Side-chain requirements of a minibinder for a MoaD/ThiS family protein

The target was a MoaD/ThiS family protein from Acidobacteriota. Its site combined a hydrophobic patch with a charged flank, built from helices, strands and loops.

Target sequence: MKIFIPTPLRVYADKQDAVQVDAQTVGEALSALTSQHPDLRKHLYSDEGKLRAFVNVYLNDEDVRYLPEKEGTTVSEADSLSIIPSIAGGR

Starting minibinder, 87 residues: SMNFWQELFYIFVAAGDVLDEGDKVYEKIQAEMKKSGNYKAAYDALLEDYEAAKKKVEEDPSEKNKAALEMYEKVLELLKKYVKEEQ

The predicted pose of the binder on its target:
């Protein structure tokens, strides 16, 4: 599945706008991303392993924080994640 | 063009060593904007935290404390820009 990277973080992902990972859940996908690109981990997660407050993750068009299973949500190859810097800015 | 929240995200990513402080600042701004929609109110809510960061640098001028102060300065400058644009 693809994980779309916001512009200011692309420097930590070999300047890619998307990273391909193999995963069965949202949390597994983000773990694979940070394993491939370790410098992303501190920007996405706190030391306690919680997603940072200023980081928003969408599974397709849905904010993961409002899904029933959150990061435990099952994903398929047809799904994508988007790391989005702002919710309040509209489109 | 970037909106306020995109510019704020860039400040936190650049802050590096103080990303936990960035989380707290984001939550404060988000809560104040949800409550009032007022950039001036968000600016005022951060003044105590900014003064505390200045005092920490005075007491311990470590690179981490200096980075936190710089982050607060950039955030307050950004808020001030948007206060002017509201009027």
């Amino acid at each position: 599945m693809k994980i779309f990277i916001p512009t200011p973080l692309r420097v930590y992902a070999d300047k890619q706008d998307a990273v391909q990972v193999d995963a069965q859940t949202v949390g597994e996908a983000l773990s694979a991303l940070t394993s491939q690109h370790p410098d992303l981990r501190k920007h996405l997660y706190s030391d306690e392993g919680k997603l940072r407050a200023f980081v928003n993750v969408y599974l397709n068009d849905e904010d993961v924080r409002y899904l029933p299973e959150k990061e435990g949500t099952t994903v398929s190859e047809a799904d994508s994640l988007s790391i989005i810097p702002s919710i309040a800015g509209g489109r | 063009s970037m909106n306020f929240w995109q510019e704020l995200f860039y400040i936190f990513v650049a802050a590096g060593d103080v990303l936990d402080e960035g989380d707290k600042v984001y939550e404060k701004i988000q809560a104040e904007m949800k409550k009032s929609g007022n950039y001036k109110a968000a600016y005022d809510a951060l003044l105590e935290d900014y003064e505390a960061a200045k005092k920490k640098v005075e007491e311990d001028p470590s690179e981490k404390n200096k980075a936190a102060l710089e982050m607060y300065e950039k955030v307050l400058e950004l808020l001030k820009k948007y206060v002017k644009e509201e009027q």

The binder's first helix laid W5, Q6, F9, Y10, F12 and V13 across a surface formed by target P6, P8, L9, F54, P85, S86 and A88. Its second helix ran along the target loop bearing R52, A53 and F54 and reached the helical target residues K42 and H43. All structures were predicted, and every effect on binding came from a calculation on the interface rather than from an experiment. Each design made one substitution in the parent, the best sequence up to that point, and only improvements were carried forward.

Y26R, in the binder's second helix, scored below the parent. The tyrosine had rested against target A53 and F54, whereas the arginine design could not be placed reliably. A charged group was probably a poor partner for these nonpolar residues.

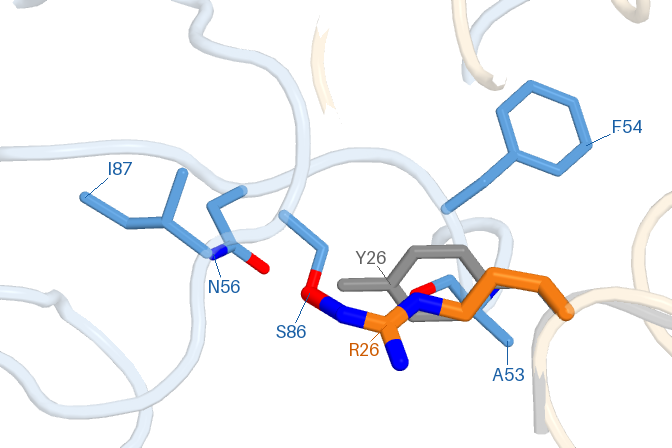
Y26R near target A53 and F54, with the old side chain gray, the new one orange and target residues blue. In every panel, a dashed line is a polar contact in that particular model; the discussion ignores those that don't recur across predictions.

D23E, in the same helix, left predicted binding about the same. Like aspartate, glutamate touched target R52, A53 and F54, forming a salt bridge with R52 and a hydrogen bond to the A53 backbone. The longer acid was thus accommodated, although a backbone hydrogen bond between binder L19 and target R52 disappeared.

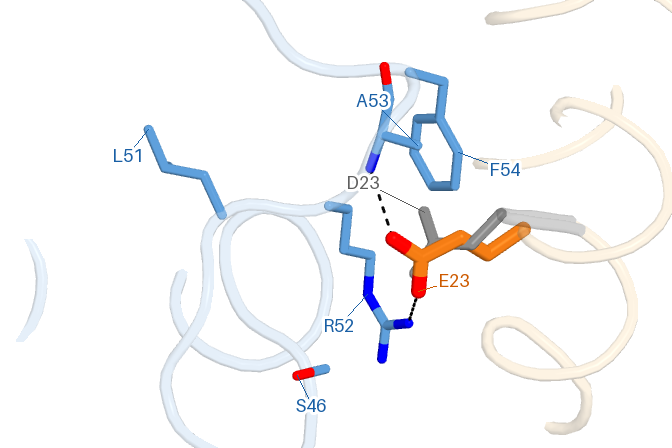
D23E beside target R52, A53 and F54.

The calculation was indifferent to Y10F in the first helix. Either ring lay against target P8, suggesting that the tyrosine hydroxyl added little.

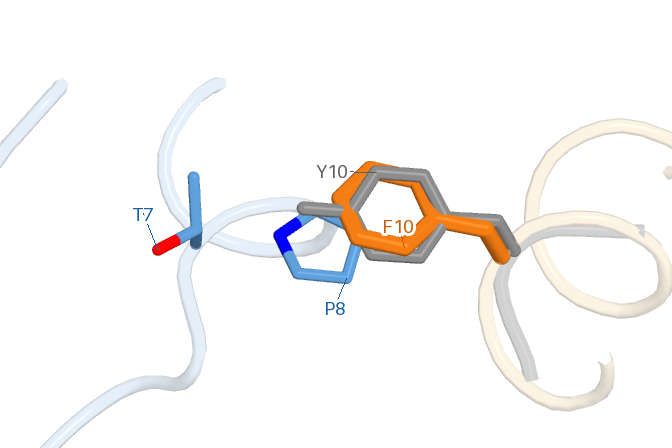
Y10F with target T7 and P8.

Q30R, further along the second helix, scored level with the parent. Glutamine had made no persistent target contact, and arginine brought a positive charge near that of target R65, at no evident cost.

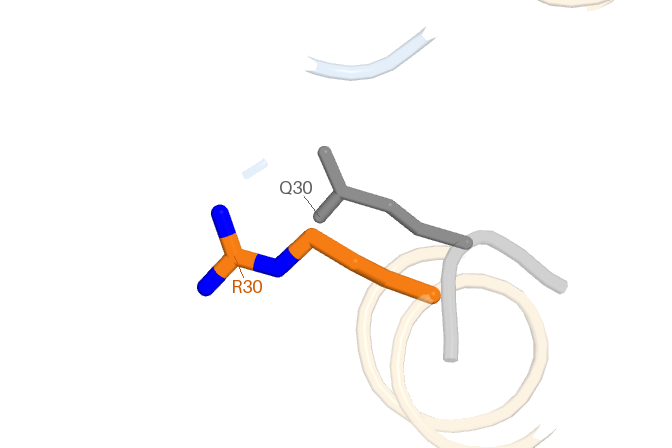
Q30R, with no target residue near enough to draw.

D23L was expected to hurt binding. The model found no dependable arrangement for this complex, but a leucine side chain could supply neither the salt bridge to target R52 nor the hydrogen bond to target A53. Since glutamate had been tolerated, the carboxylate appeared to matter more than the length of the side chain.

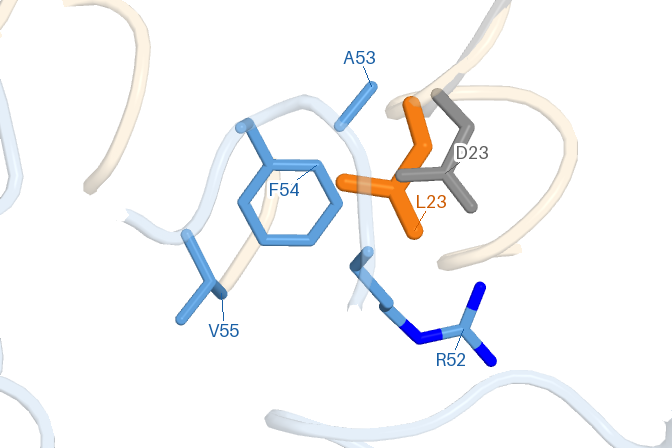
D23L laid onto the parent's pose, with target R52, A53 and F54.

F9W, in the first helix, was neither favored nor disfavored. Phenylalanine had sat among target P6, P8, L9, F54 and P85. The larger indole gave up P8, kept the others and reached target V55, I83 and I84. This hydrophobic surface apparently accepted either aromatic group without rewarding the wider contact.

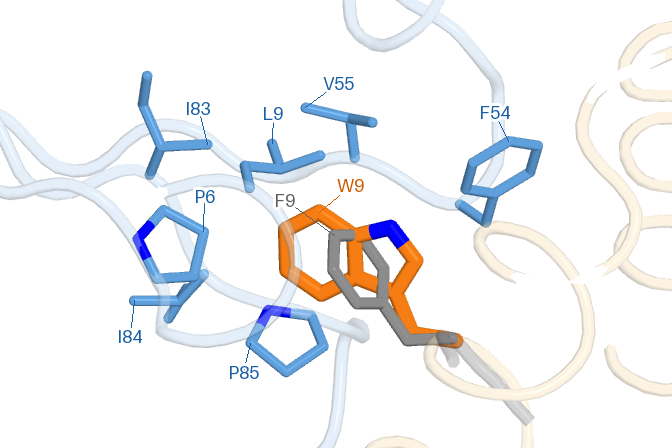
F9W among target P6, L9, F54, V55, I83, I84 and P85.

N3D, in a loop near the binder's amino terminus, made no appreciable difference to predicted binding. Asparagine had only grazed target S86 and aspartate held no lasting contact, as suited a peripheral position.

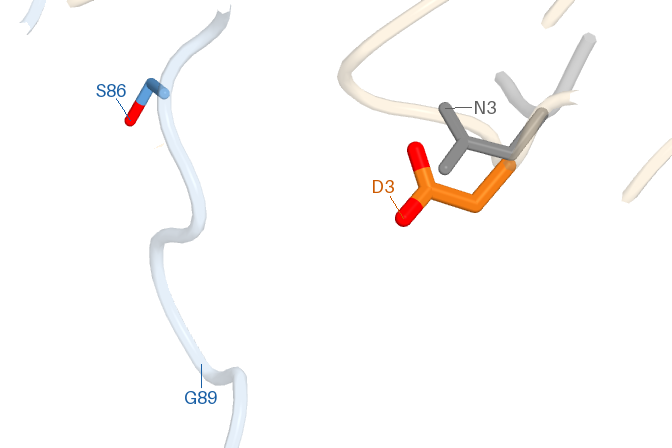
N3D with target S86 and G89.

With L19E in the second helix, the design was about as likely to bind as the parent, by the model. Leucine had leaned on target K42, H43 and R52, while glutamate retained only the backbone hydrogen bond to R52. Binder D20 also exchanged one acidic neighbor, target D47, for another, target E48. The leucine's packing seemed dispensable in this parent.

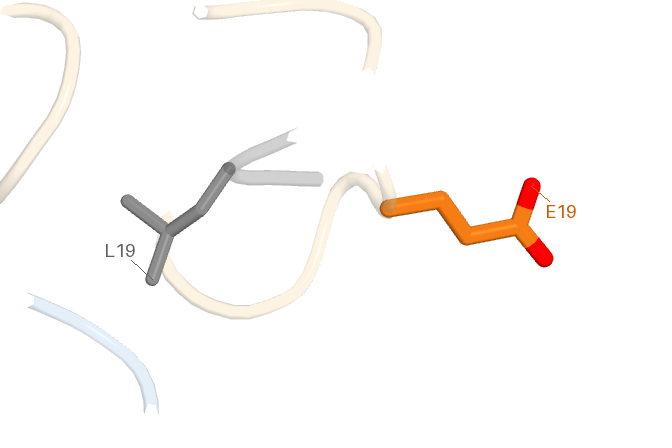
L19E with the old binder laid onto the new pose and no target residue close enough to show.

D20H was disfavored by the calculation. This second-helix aspartate had formed a salt bridge with target R52 despite lying near target D47. The histidine design had no trustworthy placement, plausibly because a largely neutral ring could not replace that charge pair.

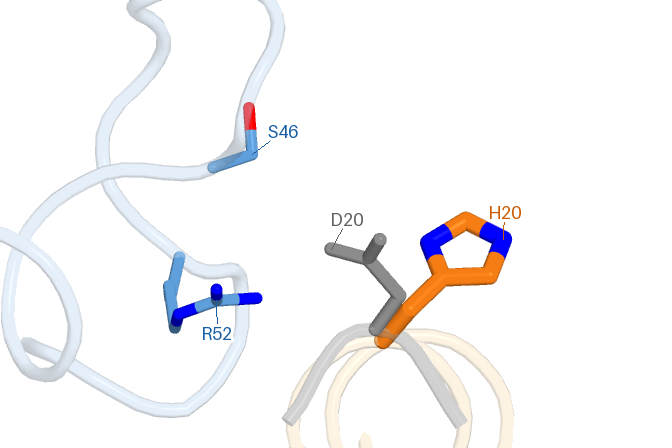
D20H near target S46 and R52.

F12R, in the first helix, was expected to give a weaker binder. The original ring had lain against target F54, and with arginine the binding geometry became uncertain. As at binder position 26, a charge seemed ill suited to covering that target ring.

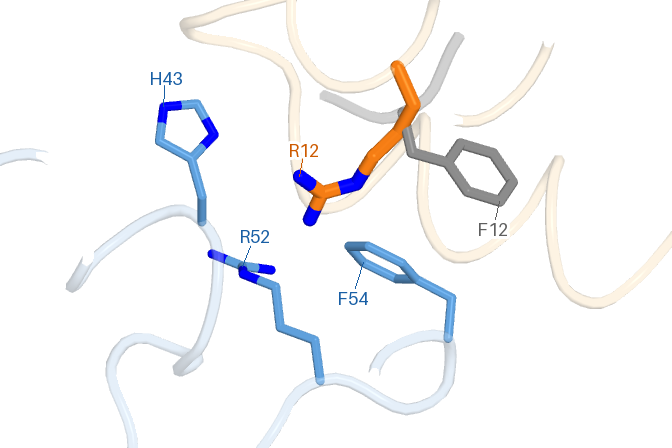
F12R with target H43, R52 and F54.

D20R scored below the parent. It replaced an acidic partner of target R52 with a like charge, and no reliable complex emerged. Together with the histidine result, this suggested that the attraction of binder D20 to target R52 outweighed any repulsion from target D47.

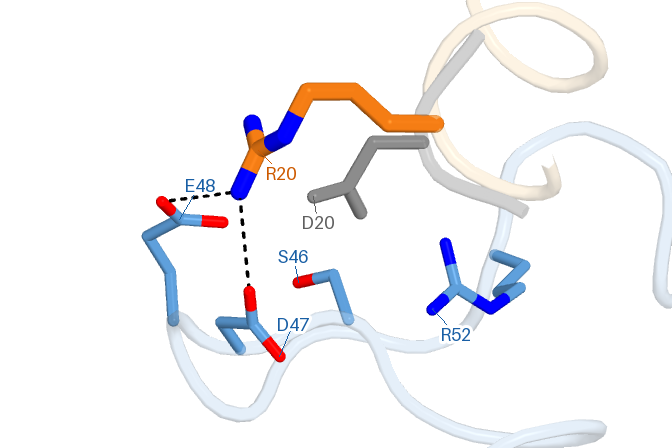
D20R near target D47, E48 and R52.

Y26M was strongly favored by the calculation and became the parent. Methionine kept the tyrosine's contacts with target A53 and F54 and added target S86, while binder Q30 gained a hydrogen bond to the backbone of target I87. In exchange, binder L19 lost its packing and backbone hydrogen bond with target R52, and binder D23 no longer touched target F54. A flexible, nonpolar chain may have fitted between the target loops better than either a rigid ring or a charged arginine.

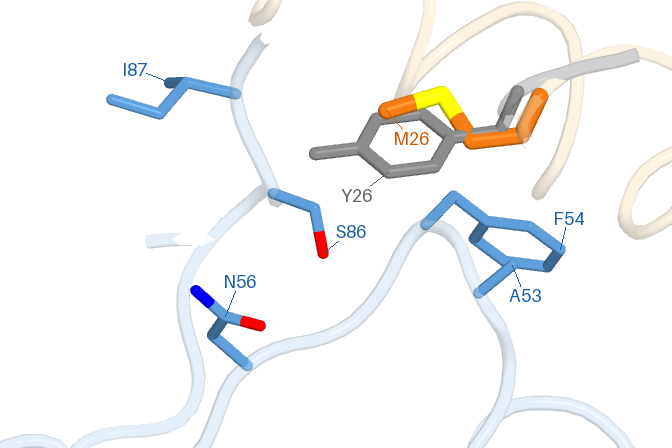
Y26M among target A53, F54, S86 and I87.

F12M made binding less likely, by the model, than for this new parent. Methionine still touched target F54, but the hydrogen bond from binder Q30 moved from the backbone of target I87 to that of target A53. Losing the ring may have altered how the binder sat.

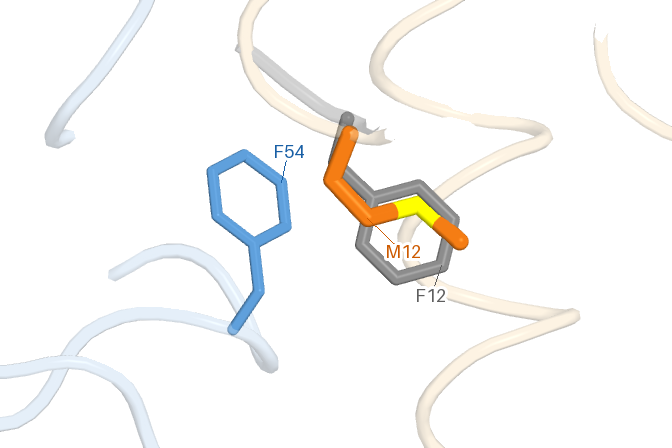
F12M beside target F54.

L19Y was expected to hurt binding greatly. In the parent, leucine touched target K42 and H43, whereas the tyrosine design could not be positioned with confidence. Because glutamate had been tolerated, albeit in the earlier parent, the bulk of the ring was a likelier cause than the loss of leucine's contacts.

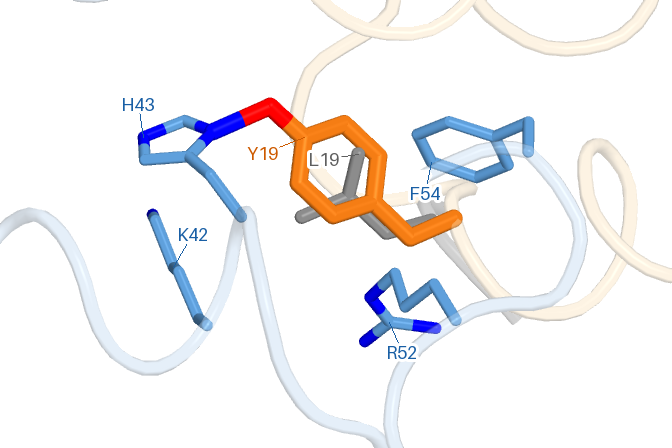
L19Y with target K42, H43, R52 and F54.

F12L scored far below the parent. Leucine maintained contact with target F54, which binder V13 now also reached. However, binder F9 lost target L9, binder M26 lost target S86, and binder Q30 lost its hydrogen bond to target I87. With arginine and methionine also disfavored, the phenylalanine ring appeared to help seat both helices, a role that hydrophobicity alone did not fill.

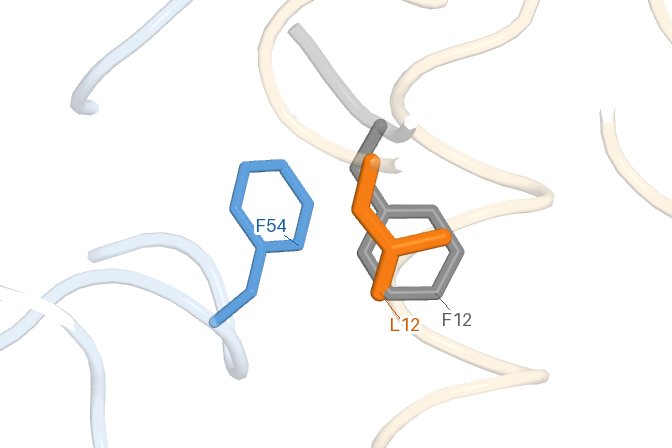
F12L beside target F54.

G22A, in the second helix, was expected to yield a much stronger binder and was carried forward with Y26M. Glycine had scarcely reached target F54, whereas alanine packed against it. The added methyl group probably filled a small gap, and alanine's greater helix propensity may also have contributed.

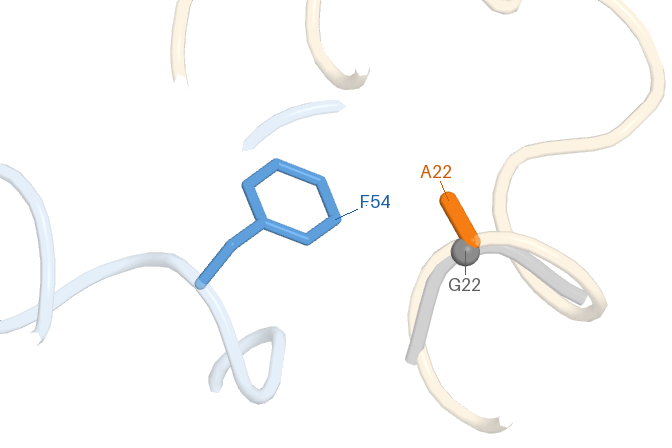
G22A next to target F54.

K34Q, later in the second helix, scored about the same as the parent. Lysine had no consistent target partner and glutamine merely brushed target G89, so the position seemed to lie at the margin of the interface.

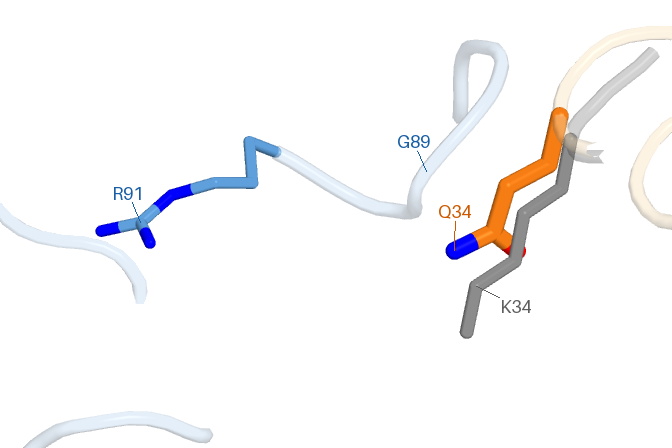
K34Q with target G89 and R91.

The best design overall combined G22A with Y26M. It scored far above the starting binder, and its interface was predicted with confidence.

Final sequence: SMNFWQELFYIFVAAGDVLDEADKVMEKIQAEMKKSGNYKAAYDALLEDYEAAKKKVEEDPSEKNKAALEMYEKVLELLKKYVKEEQ

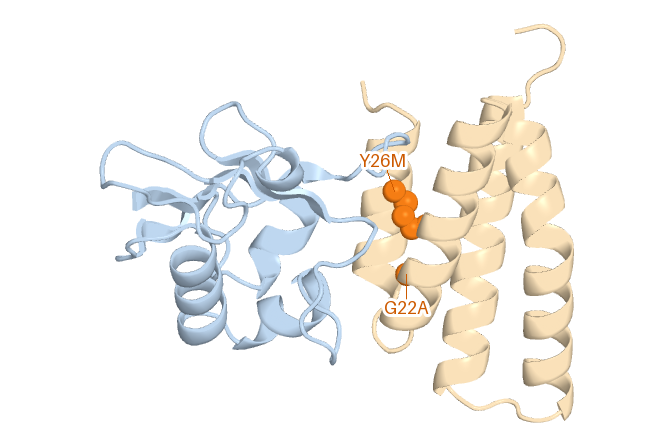
The final complex, with the target pale blue, the binder pale orange and the substituted side chains A22 and M26 as orange spheres.

Taken together, the predictions favored a binder that surrounded target F54 with closely fitted nonpolar side chains: phenylalanine at binder position 12, alanine at 22 and methionine at 26. An aromatic residue at binder position 9, either phenylalanine or tryptophan, extended this cover to target P6, L9 and P85, while tyrosine or phenylalanine at 10 met target P8. On the charged flank, the calculation preferred acids facing target R52, namely aspartate at binder position 20 and either aspartate or glutamate at 23, which also hydrogen-bonded to the target A53 backbone.

The predictions disfavored removing either acid, placing arginine at binder position 12 or 26, exchanging the ring at 12 for an aliphatic chain, or introducing a bulky tyrosine at 19. Peripheral substitutions changed little, and the large predicted gains came from adjusting side-chain size and shape next to target F54.